Target, a response regulator transcription factor from Alphaproteobacteria (possibly a single domain): MKQTATRNGNRILIVDDDDDFRQILSQQMQLHEGFVATQVATAADALRESRNNSYDFIILDVGLPDMDGREACRVMRRNGVTTPIIMLTGADTEVDTILGLDSGANDYVTKPFRIEVLLARIRALDH

Starting antibody Fv, numbered sequentially along each chain: VH: QVQLQQSAAELARPGASVKMSCKASGYTFTDHRMHWVKQRPGQGLEWIGYIRPGSGFTEYNQNFKDKTTLTADKSSSTAYMQLNSLTSEDSAVYYCARLDGNSGLDYWGQGTLVTVSA VL: DIVLTQSPASLAVSLGQRATISCRASESLDQYIYVVLNWFQQTPGQPPKLLIYGTSNLASGVPARFSGSGSGTDFSLNIHPMEEDDTAMYFCQQYWNKLSTFGGGTKLEIK

Predicted structure:
């Protein structure tokens, strides 16, 4: 039986095509926050998942194989998804930060990041 | 027999631009990211960035974001790197390398030497 | 950014002896989610060649006299026994979710 965090909802969608990274991130979210993770590797699968299922958080990588993750975020918001979204980006410039937030994401985290930074961002949005 | 064939050495003046190529064979070009790496004479390796040849999506090392442009032509299985506003610091060998999965640069081109001199 | 510092910068080892090359990360890699550490060999005039991936796994065709180990901030490449063909530059590389950095390199030669 998993240890559940104190949050009301515990479903997270993790979108990243780095299979090993995505699986380990999923395990860390379960361990530290009690999330039950759904993992997808493409923007197309993420859009389908966000349309067909309710999620409490979304972690969305920019570098997806079929679409820029920022564009996927814009499509999700246009389709009425209000779920908190944290973007993962490989650059920490003013332009990339603006483009990330203009996509409708709630926050962004630059790679590489410490797990504690991601957890803090999730907790800040969990209100 | 995966092979990455890079274009010939370039001699350029400060302020110019050069564009080099990396032609892939022996595998499906669009299935693997293509990475680029800089090596100045007698120095270590610097990662520049990568391109996904199928979509054209790129990510760059912050230090190269304003210096470089990565492109790919699917029909010729060729990746390209353009260097802009050349200075002496850009004199180096530039390698293309294929990523196998998420962990390894398993095949490398022979390198393209760029020499920038007045 | 994760900085990799290799030591020594240069190393001379007698044939048949053990060579050990260190790669030190500026921060513990354990605090990041799944950082991969790789090792490359580069003989003069040649492109780099992958030796070790994922800290300790031998790449295809690499002899068993090469081995890698480490965790946290400290990683090493070992060559035993040292052979003449092992004279080369050696680089560590960290790979983290599509992004990468390299160490500064270690020159290995026969004593």
């Amino acid at each position: 039986m998993k240890q559940t965090a104190t949050r009301n909802g515990n479903r997270i969608l993790i979108v990243d095509d780095d299979d090993d990274f995505r699986q380990i991130l999923s395990q860390q979210m379960q361990l530290h926050e009690g999330f039950v993770a759904t993992q997808v590797a493409t923007a197309a699968d993420a859009l389908r998942e966000s349309r067909n299922n309710s999620y409490d958080f979304i972690i969305l990588d920019v570098g997806l194989p079929d679409m820029d993750g920022r564009e996927a975020c814009r499509v999700m918001r246009r389709n009425g998804v209000t779920t908190p979204i944290i973007m993962l980006t490989g650059a920490d410039t003013e332009v990339d930060t603006i483009l990330g937030l203009d996509s409708g994401a709630n926050d962004y985290v630059t790679k590489p990041f410490r797990i504690e930074v991601l957890l803090a961002r999730i907790r800040a949005l969990d209100h | 027999q995966v092979q990455l064939q890079q274009s010939a050495a370039e001699l350029a003046r400060p302020g110019a631009s050069v564009k080099m190529s990396c032609k892939a064979s022996g595998y499906t070009f669009t299935d693997h990211r293509m990475h680029w790496v800089k090596q100045r004479p007698g120095q270590g390796l610097e990662w520049i960035g990568y391109i996904r040849p199928g979509s054209g999506f790129t990510e760059y090392n912050q230090n190269f974001k304003d210096k470089t442009t990565l492109t790919a032509d699917k029909s010729s299985s060729t990746a390209y790197m353009q260097l802009n506003s050349l200075t002496s610091e850009d004199s180096a060998v530039y390698y293309c390398a294929r990523l196998d999965g998420n962990s390894g640069l398993d095949y490398w081109g022979q390198g393209t030497l760029v020499t920038v001199s007045a | 950014d994760i900085v990799l510092t290799q030591s020594p910068a240069s190393l001379a080892v007698s044939l048949g002896q053990r060579a050990t090359i260190s790669c030190r990360a500026s921060e513990s890699l354990d605090q990041y989610i799944y950082v991969v550490l790789n090792w490359f060999q580069q003989t003069p005039g040649q492109p780099p060649k992958l030796l070790i991936y994922g800290t300790s796994n031998l790449a295809s065709g690499v002899p068993a006299r090469f081995s890698g180990s480490g965790s946290g901030t400290d990683f090493s490449l070992n060559i035993h026994p040292m052979e003449e063909d092992d004279t080369a530059m050696y680089f560590c590389q960290q790979y983290w979710n599509k992004l990468s950095t390299f160490g500064g390199g270690t020159k290995l030669e026969i004593k």

The target site combined an acidic cluster (D16, D17, D18, D20, D61), loops at V62–D68 and around G90, and a hydrophobic patch (F21, I24, P112, F113, I115) beside K111 and R114. All structures and outcomes were computed, and none was confirmed by experiment.

## Variant 1

Light-chain Q31E+I33Q+N97W changed two CDR-L1 residues and one in CDR-L3. Q31 had hydrogen-bonded to target R114, I33 had covered the hydrophobic patch, and N97 had hydrogen-bonded to target D16 and K111. The predicted binding verdict was strongly unfavorable. No reliable pose emerged, but a polar group on the patch or excess bulk at position 97 may have contributed.

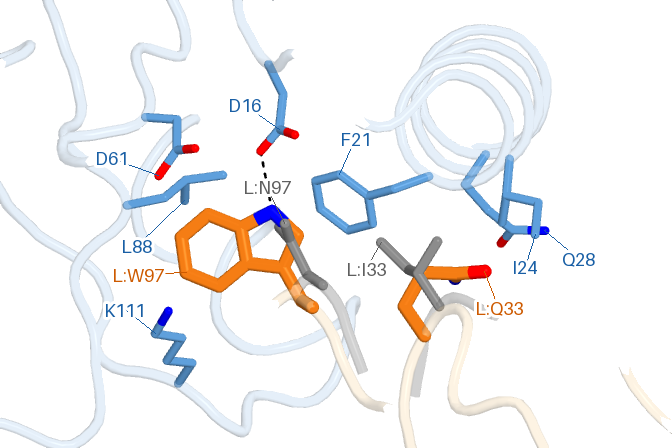
Light-chain N97W and I33Q near target D16, F21, I24 and K111, with old side chains gray, new ones orange and target residues blue. Here and below, any dashes link polar atoms that lie close in one sampled model; some don't hold up in repeat predictions, and the text doesn't count them.

## Variant 2

Heavy-chain F57M replaced a CDR-H2 ring lying against target V62, G63 and D68. Predicted affinity declined from the running best. The pose was uncertain; a flexible methionine may have covered this loop less well than a flat ring.

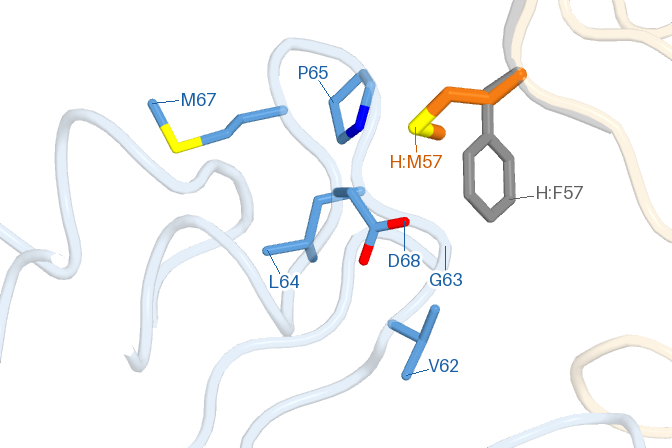
Heavy-chain F57M near target V62, G63 and D68, with the variant laid onto the earlier pose.

## Variant 3

Heavy-chain Y50T + light-chain Y34V removed two tyrosines. Y50 had grazed target G63, while Y34 had hydrogen-bonded to target D20 and touched I24. The pair made predicted binding weaker. No dependable pose was found, though valine could not have kept the side-chain hydrogen bond.

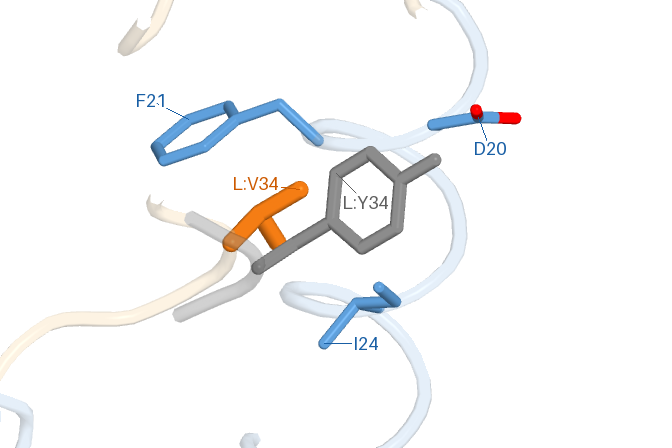
Light-chain Y34V near target D20, F21 and I24.

## Variant 4

Heavy-chain F57K+N102Y was combined with light-chain E27Y. F57 had covered target V62 and G63, N102 in CDR-H3 had hydrogen-bonded to target D18, and E27 had no steady partner. The computed verdict was strongly unfavorable. The pose was unresolved, leaving the loss of the ring at 57 as one possible cause.

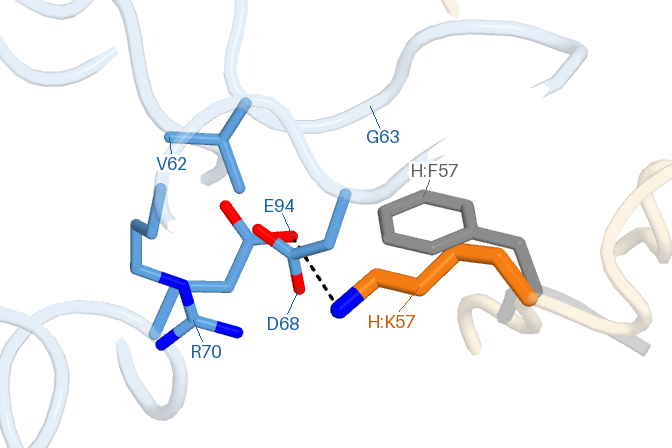
Heavy-chain F57K near target V62, G63, D68 and R70.

## Variant 5

Light-chain K98Y replaced a CDR-L3 lysine that formed salt bridges with target D16, D17 and D61 and lay close to target K111. Predicted affinity improved over the running best, and the mutation was carried forward.

Y98 hydrogen-bonded to target D61 and rested against T89, G90 and K111. The pose shifted, and heavy-chain S55 gained hydrogen bonds to the backbone of target L64 and P65. Relief of like-charge repulsion, together with the new packing, probably outweighed the lost salt bridges.

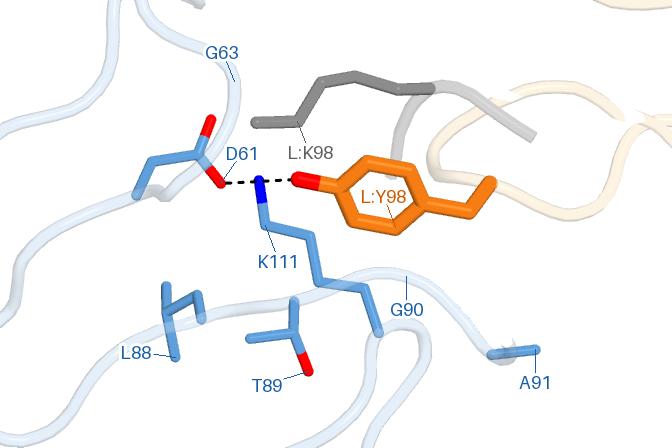
Light-chain K98Y near target D61, T89, G90 and K111, with the old binder laid onto the new pose.

## Variant 6

Heavy-chain R52Y was paired with light-chain Y34K. R52 in CDR-H2 had formed a salt bridge with target D17 and contacted G63–P65; Y34 had hydrogen-bonded to target D20. The pair made predicted binding much stronger, and both were kept.

Y52 hydrogen-bonded to target D17 while lying along G63–P65. K34 formed a salt bridge with target D18 and still touched D20, F21 and I24, although light-chain Y98 lost its bond to target D61. A ring plausibly suited the loop and a positive charge the acidic edge, but their contributions were not separated.

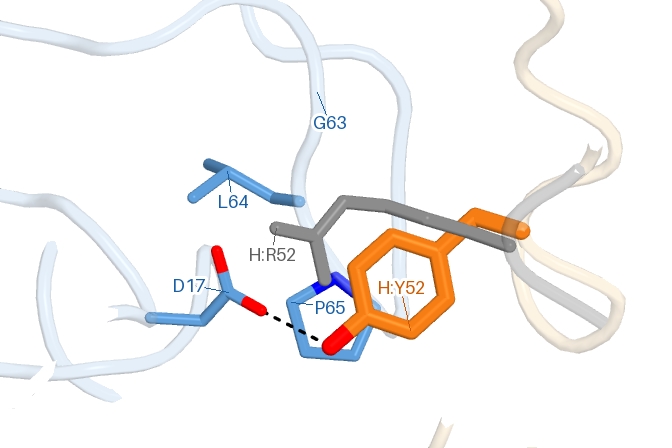
Heavy-chain R52Y near target D17, G63, L64 and P65.

## Variant 7

Heavy-chain R33K+F57Y was combined with light-chain N97L. R33 in CDR-H1 had bonded to target D17 and the G63 backbone, F57 had covered target V62, G63 and D68, and N97 by then touched only target K111. The predicted verdict was favorable, and all three were carried forward.

K33 only brushed target D17, Y57 stayed on V62 and G63, and L97 contacted D18, F21 and K111. The leucine's added nonpolar contact was a plausible but unisolated source of the gain.

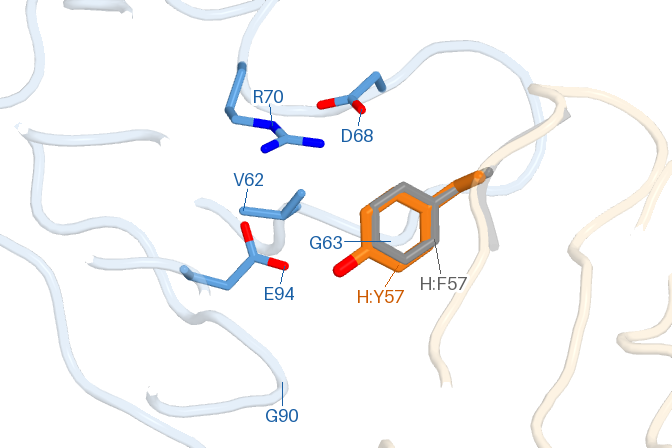
Heavy-chain F57Y near target V62, G63 and D68.

## Variant 8

Heavy-chain G54A+Y57P altered CDR-H2, where G54 had skimmed target P65 and D66, and Y57 had covered target V62 and G63. Predicted affinity fell far below the running best. No pose could be trusted; proline may have distorted the loop as well as removing the aromatic surface.

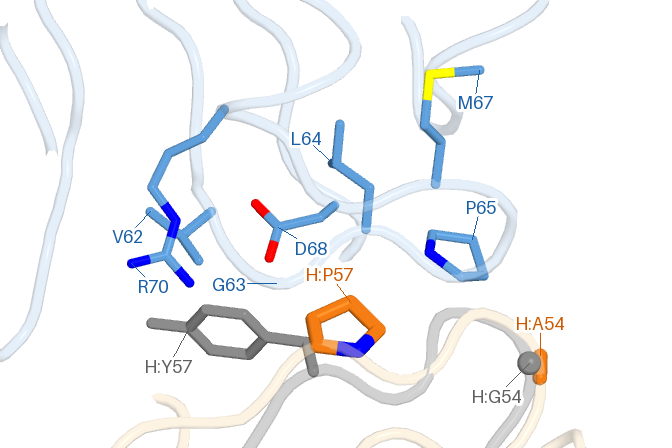
Heavy-chain Y57P and G54A near target V62, G63 and P65.

## Variant 9

Heavy-chain Y52S+G54M was joined with light-chain Y98F. Y52 had engaged target D17 and G63–P65, G54 had lain at that loop's edge, and Y98 had touched target T89, G90 and K111. The set made predicted binding much weaker. The pose was uncertain, so the cause remained open, though serine offered far less surface than tyrosine.

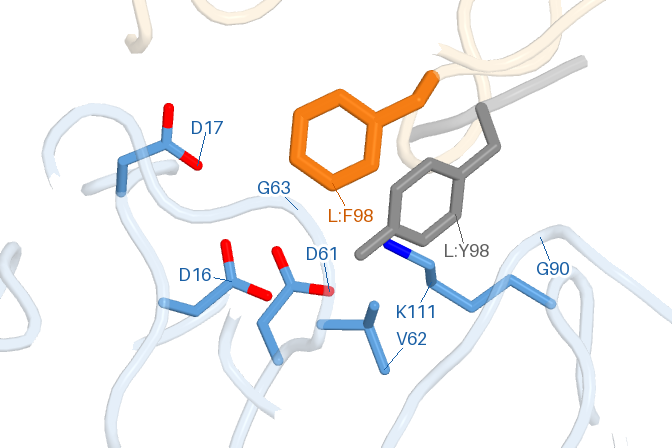
Light-chain Y98F near target D61, G90 and K111.

## Variant 10

Heavy-chain Y52R+N102Y was combined with light-chain I33L. Y52 had bridged target D17 and G63–P65, and N102 had grazed target D18 and D20. I33 had covered target F21, I24, F113 and I115, with a backbone hydrogen bond to F113. The computed verdict was strongly unfavorable. No reliable pose emerged, and the conservative leucine could not be judged apart from the other mutations.

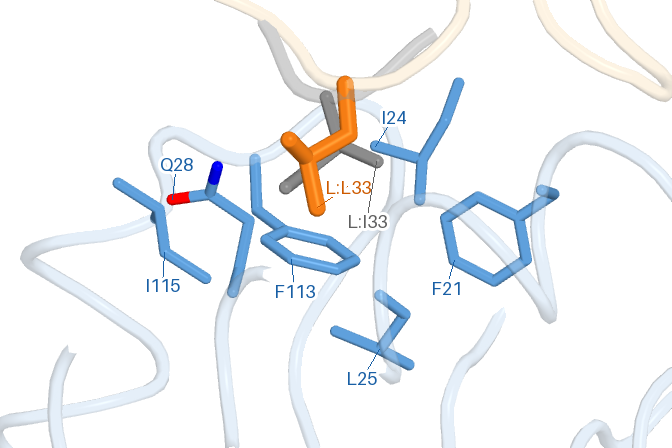
Light-chain I33L near target F21, I24, F113 and I115.

## Variant 11

Heavy-chain Y57Q + light-chain I33H replaced the residues covering target V62 and G63 and the hydrophobic patch, respectively. Predicted affinity declined sharply from the running best. The pose was unresolved, but more polar side chains probably fitted these surfaces poorly.

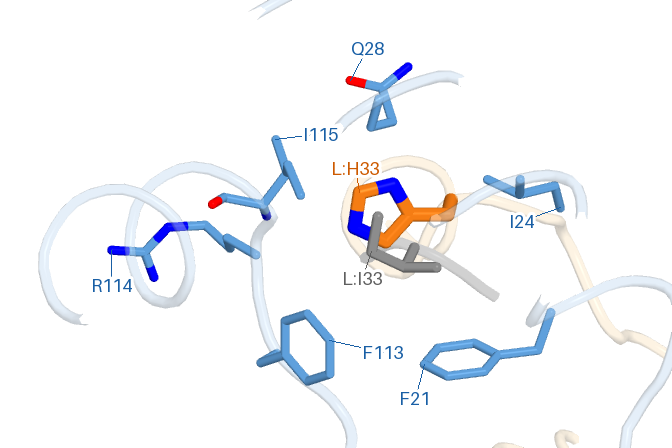
Light-chain I33H near target F21, I24, F113 and I115, with the variant laid onto the earlier pose.

## Variant 12

Heavy-chain Y52M + light-chain Q31W changed the hydrogen-bond partner of target D17 and a residue resting against target R114. The pair made predicted binding much weaker.

M52 kept contact with target G63–P65 but not D17, which instead formed a salt bridge with heavy-chain K33. W31 still touched target R114, but light-chain I33 lost its backbone bond to target F113. Either the missing hydroxyl or a disturbed CDR-L1 could have been responsible.

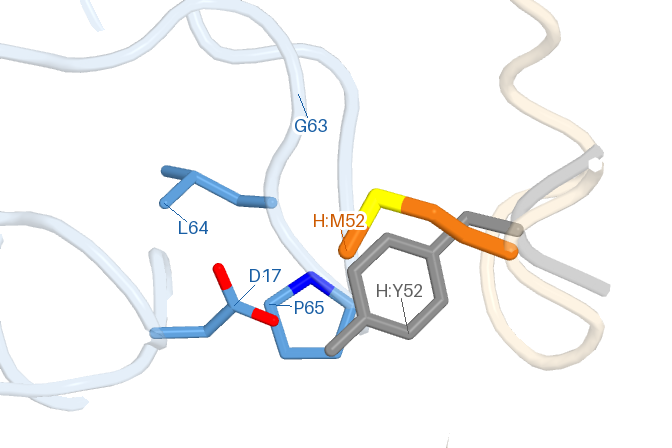
Heavy-chain Y52M near target D17, G63, L64 and P65.

## Variant 13

Light-chain K34N replaced the lysine that formed a salt bridge with target D18 and touched D20 and F21. The predicted verdict was unfavorable. N34 hydrogen-bonded to target D18, and heavy-chain N102 gained a bond to target D20. These neutral bonds apparently did not make up for the lost charge pairing.

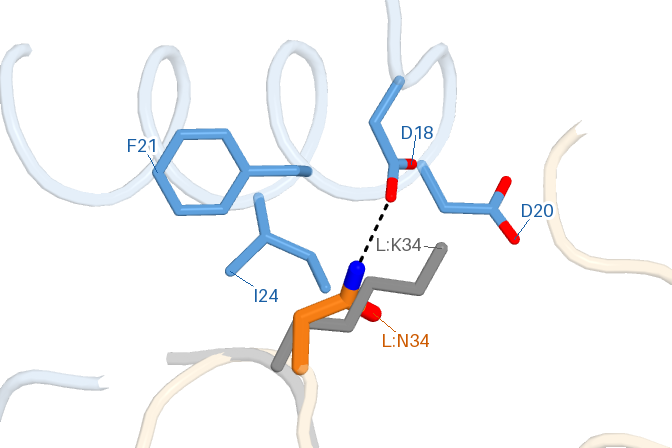
Light-chain K34N near target D18, D20, F21 and I24.

## Variant 14

Heavy-chain Y52L+G54P+E59R changed three CDR-H2 residues. Y52 had engaged target D17 and G63–P65, G54 had skimmed P65 and D66, and E59 had hydrogen-bonded to the target G90 backbone. Predicted affinity dropped far below the running best. No dependable pose was found; leucine lacked a hydroxyl for D17, and proline may have strained the loop.

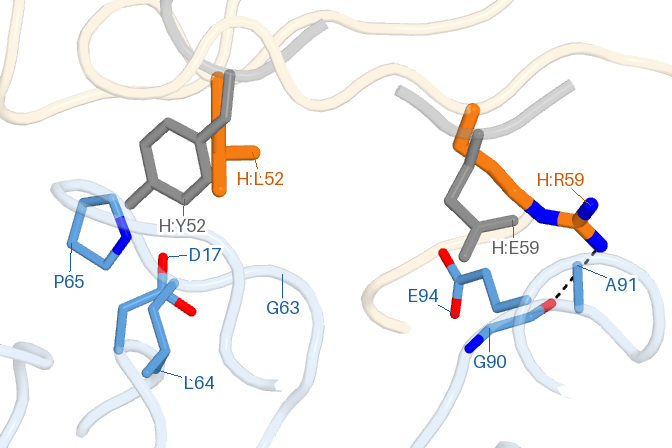
Heavy-chain Y52L and E59R near target D17, G63, P65 and G90.

## Variant 15

Heavy-chain G54A+E59R was combined with light-chain W96G. G54 had grazed target P65 and D66, E59 had bonded to target G90, and W96 in CDR-L3 had rested on target K111 and P112. Predicted binding was about the same, and the running best was retained.

A54 remained peripheral, R59 kept the G90 backbone bond, and G96 made little contact. New interactions of heavy-chain Y57 with target E94 and light-chain K34 with target D20 may have offset the missing tryptophan. The result suggested that G54A and E59R were not the main problems in variants 8 and 14.

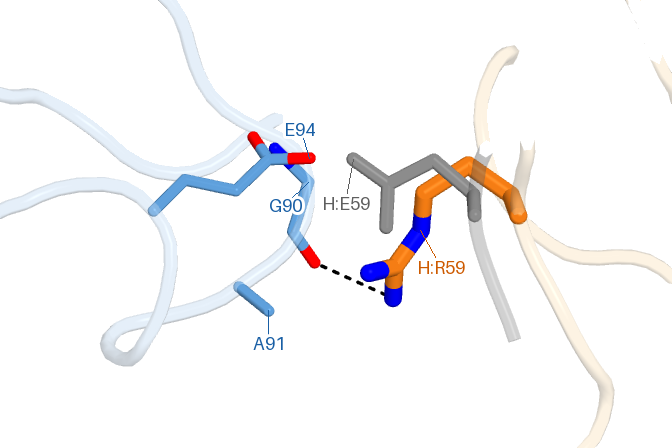
Heavy-chain E59R near target G90, A91 and E94.

## Variant 16

Heavy-chain S55A was paired with light-chain Y32E. S55 in CDR-H2 had hydrogen-bonded to the backbone of target L64 and P65, and Y32 in CDR-L1 had covered target P112, F113 and R114. The computed verdict was strongly unfavorable.

A55 kept only the backbone-to-backbone bond with target P65, E32 touched only target I115, and neighboring CDR-L1 residues lost contacts. Both regions probably suffered.

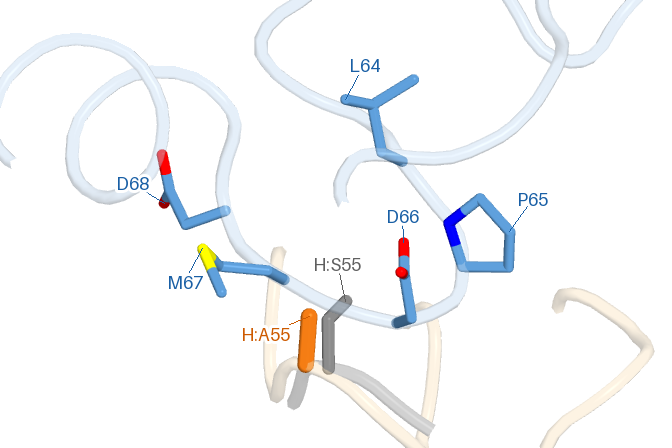
Heavy-chain S55A near target L64, P65, D66 and M67.

## Variant 17

Heavy-chain S55M replaced the same serine, which bonded to target L64 and P65 and touched D66 and M67. Predicted affinity declined steeply from the running best. M55 contacted target D66–D68 but made neither hydrogen bond, suggesting that a small hydroxyl mattered more here than added surface.

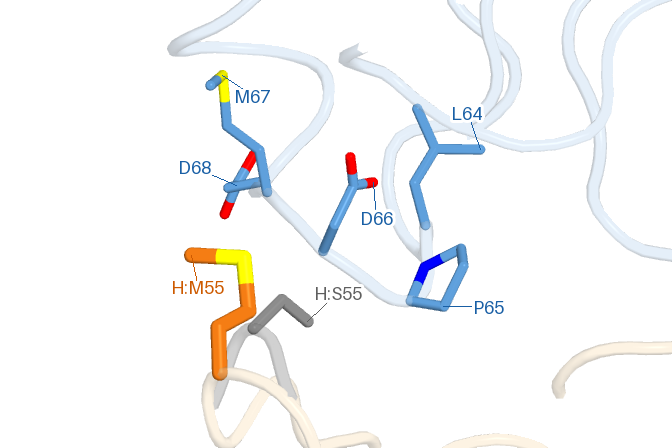
Heavy-chain S55M near target L64, P65, D66, M67 and D68.

## Final design and target preferences

Variant 7 was the overall best, with a confidently modelled interface and much stronger predicted binding than the start. It carried heavy-chain R33K+R52Y+F57Y and light-chain Y34K+N97L+K98Y.

Final sequence: VH: QVQLQQSAAELARPGASVKMSCKASGYTFTDHKMHWVKQRPGQGLEWIGYIYPGSGYTEYNQNFKDKTTLTADKSSSTAYMQLNSLTSEDSAVYYCARLDGNSGLDYWGQGTLVTVSA VL: DIVLTQSPASLAVSLGQRATISCRASESLDQYIKVVLNWFQQTPGQPPKLLIYGTSNLASGVPARFSGSGSGTDFSLNIHPMEEDDTAMYFCQQYWLYLSTFGGGTKLEIK

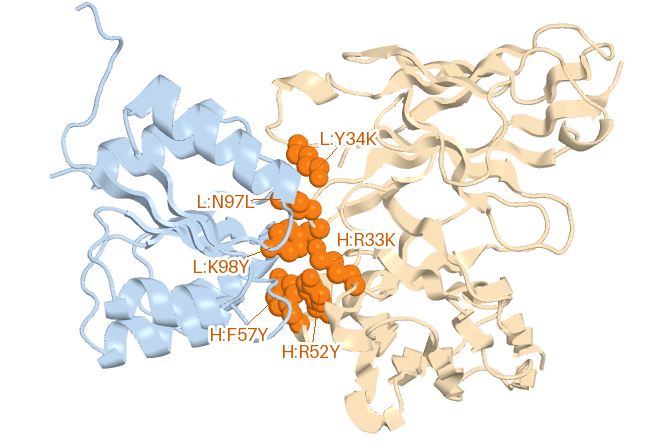
The final complex, with the target pale blue, the binder pale orange and side chains differing from the start as orange spheres.

Along target V62–M67, the predictions favored a heavy-chain tyrosine at 52 that also reached D17, a serine at 55 bonding to the backbone, and an aromatic ring at 57. In the light chain, they favored lysine at 34 beside target D18 and tyrosine at 98 against target G90 and K111. Light-chain Y32, I33 and L97 supplied aromatic and aliphatic cover for the hydrophobic patch, although none was tested alone.

The predictions argued against a positive charge beside target K111, a neutral replacement for light-chain K34, and bulk at heavy-chain 55. With less certainty, because the mutations came in groups, they also disfavored proline in CDR-H2, loss of heavy-chain Y52, and polar replacements at light-chain 32 and 33.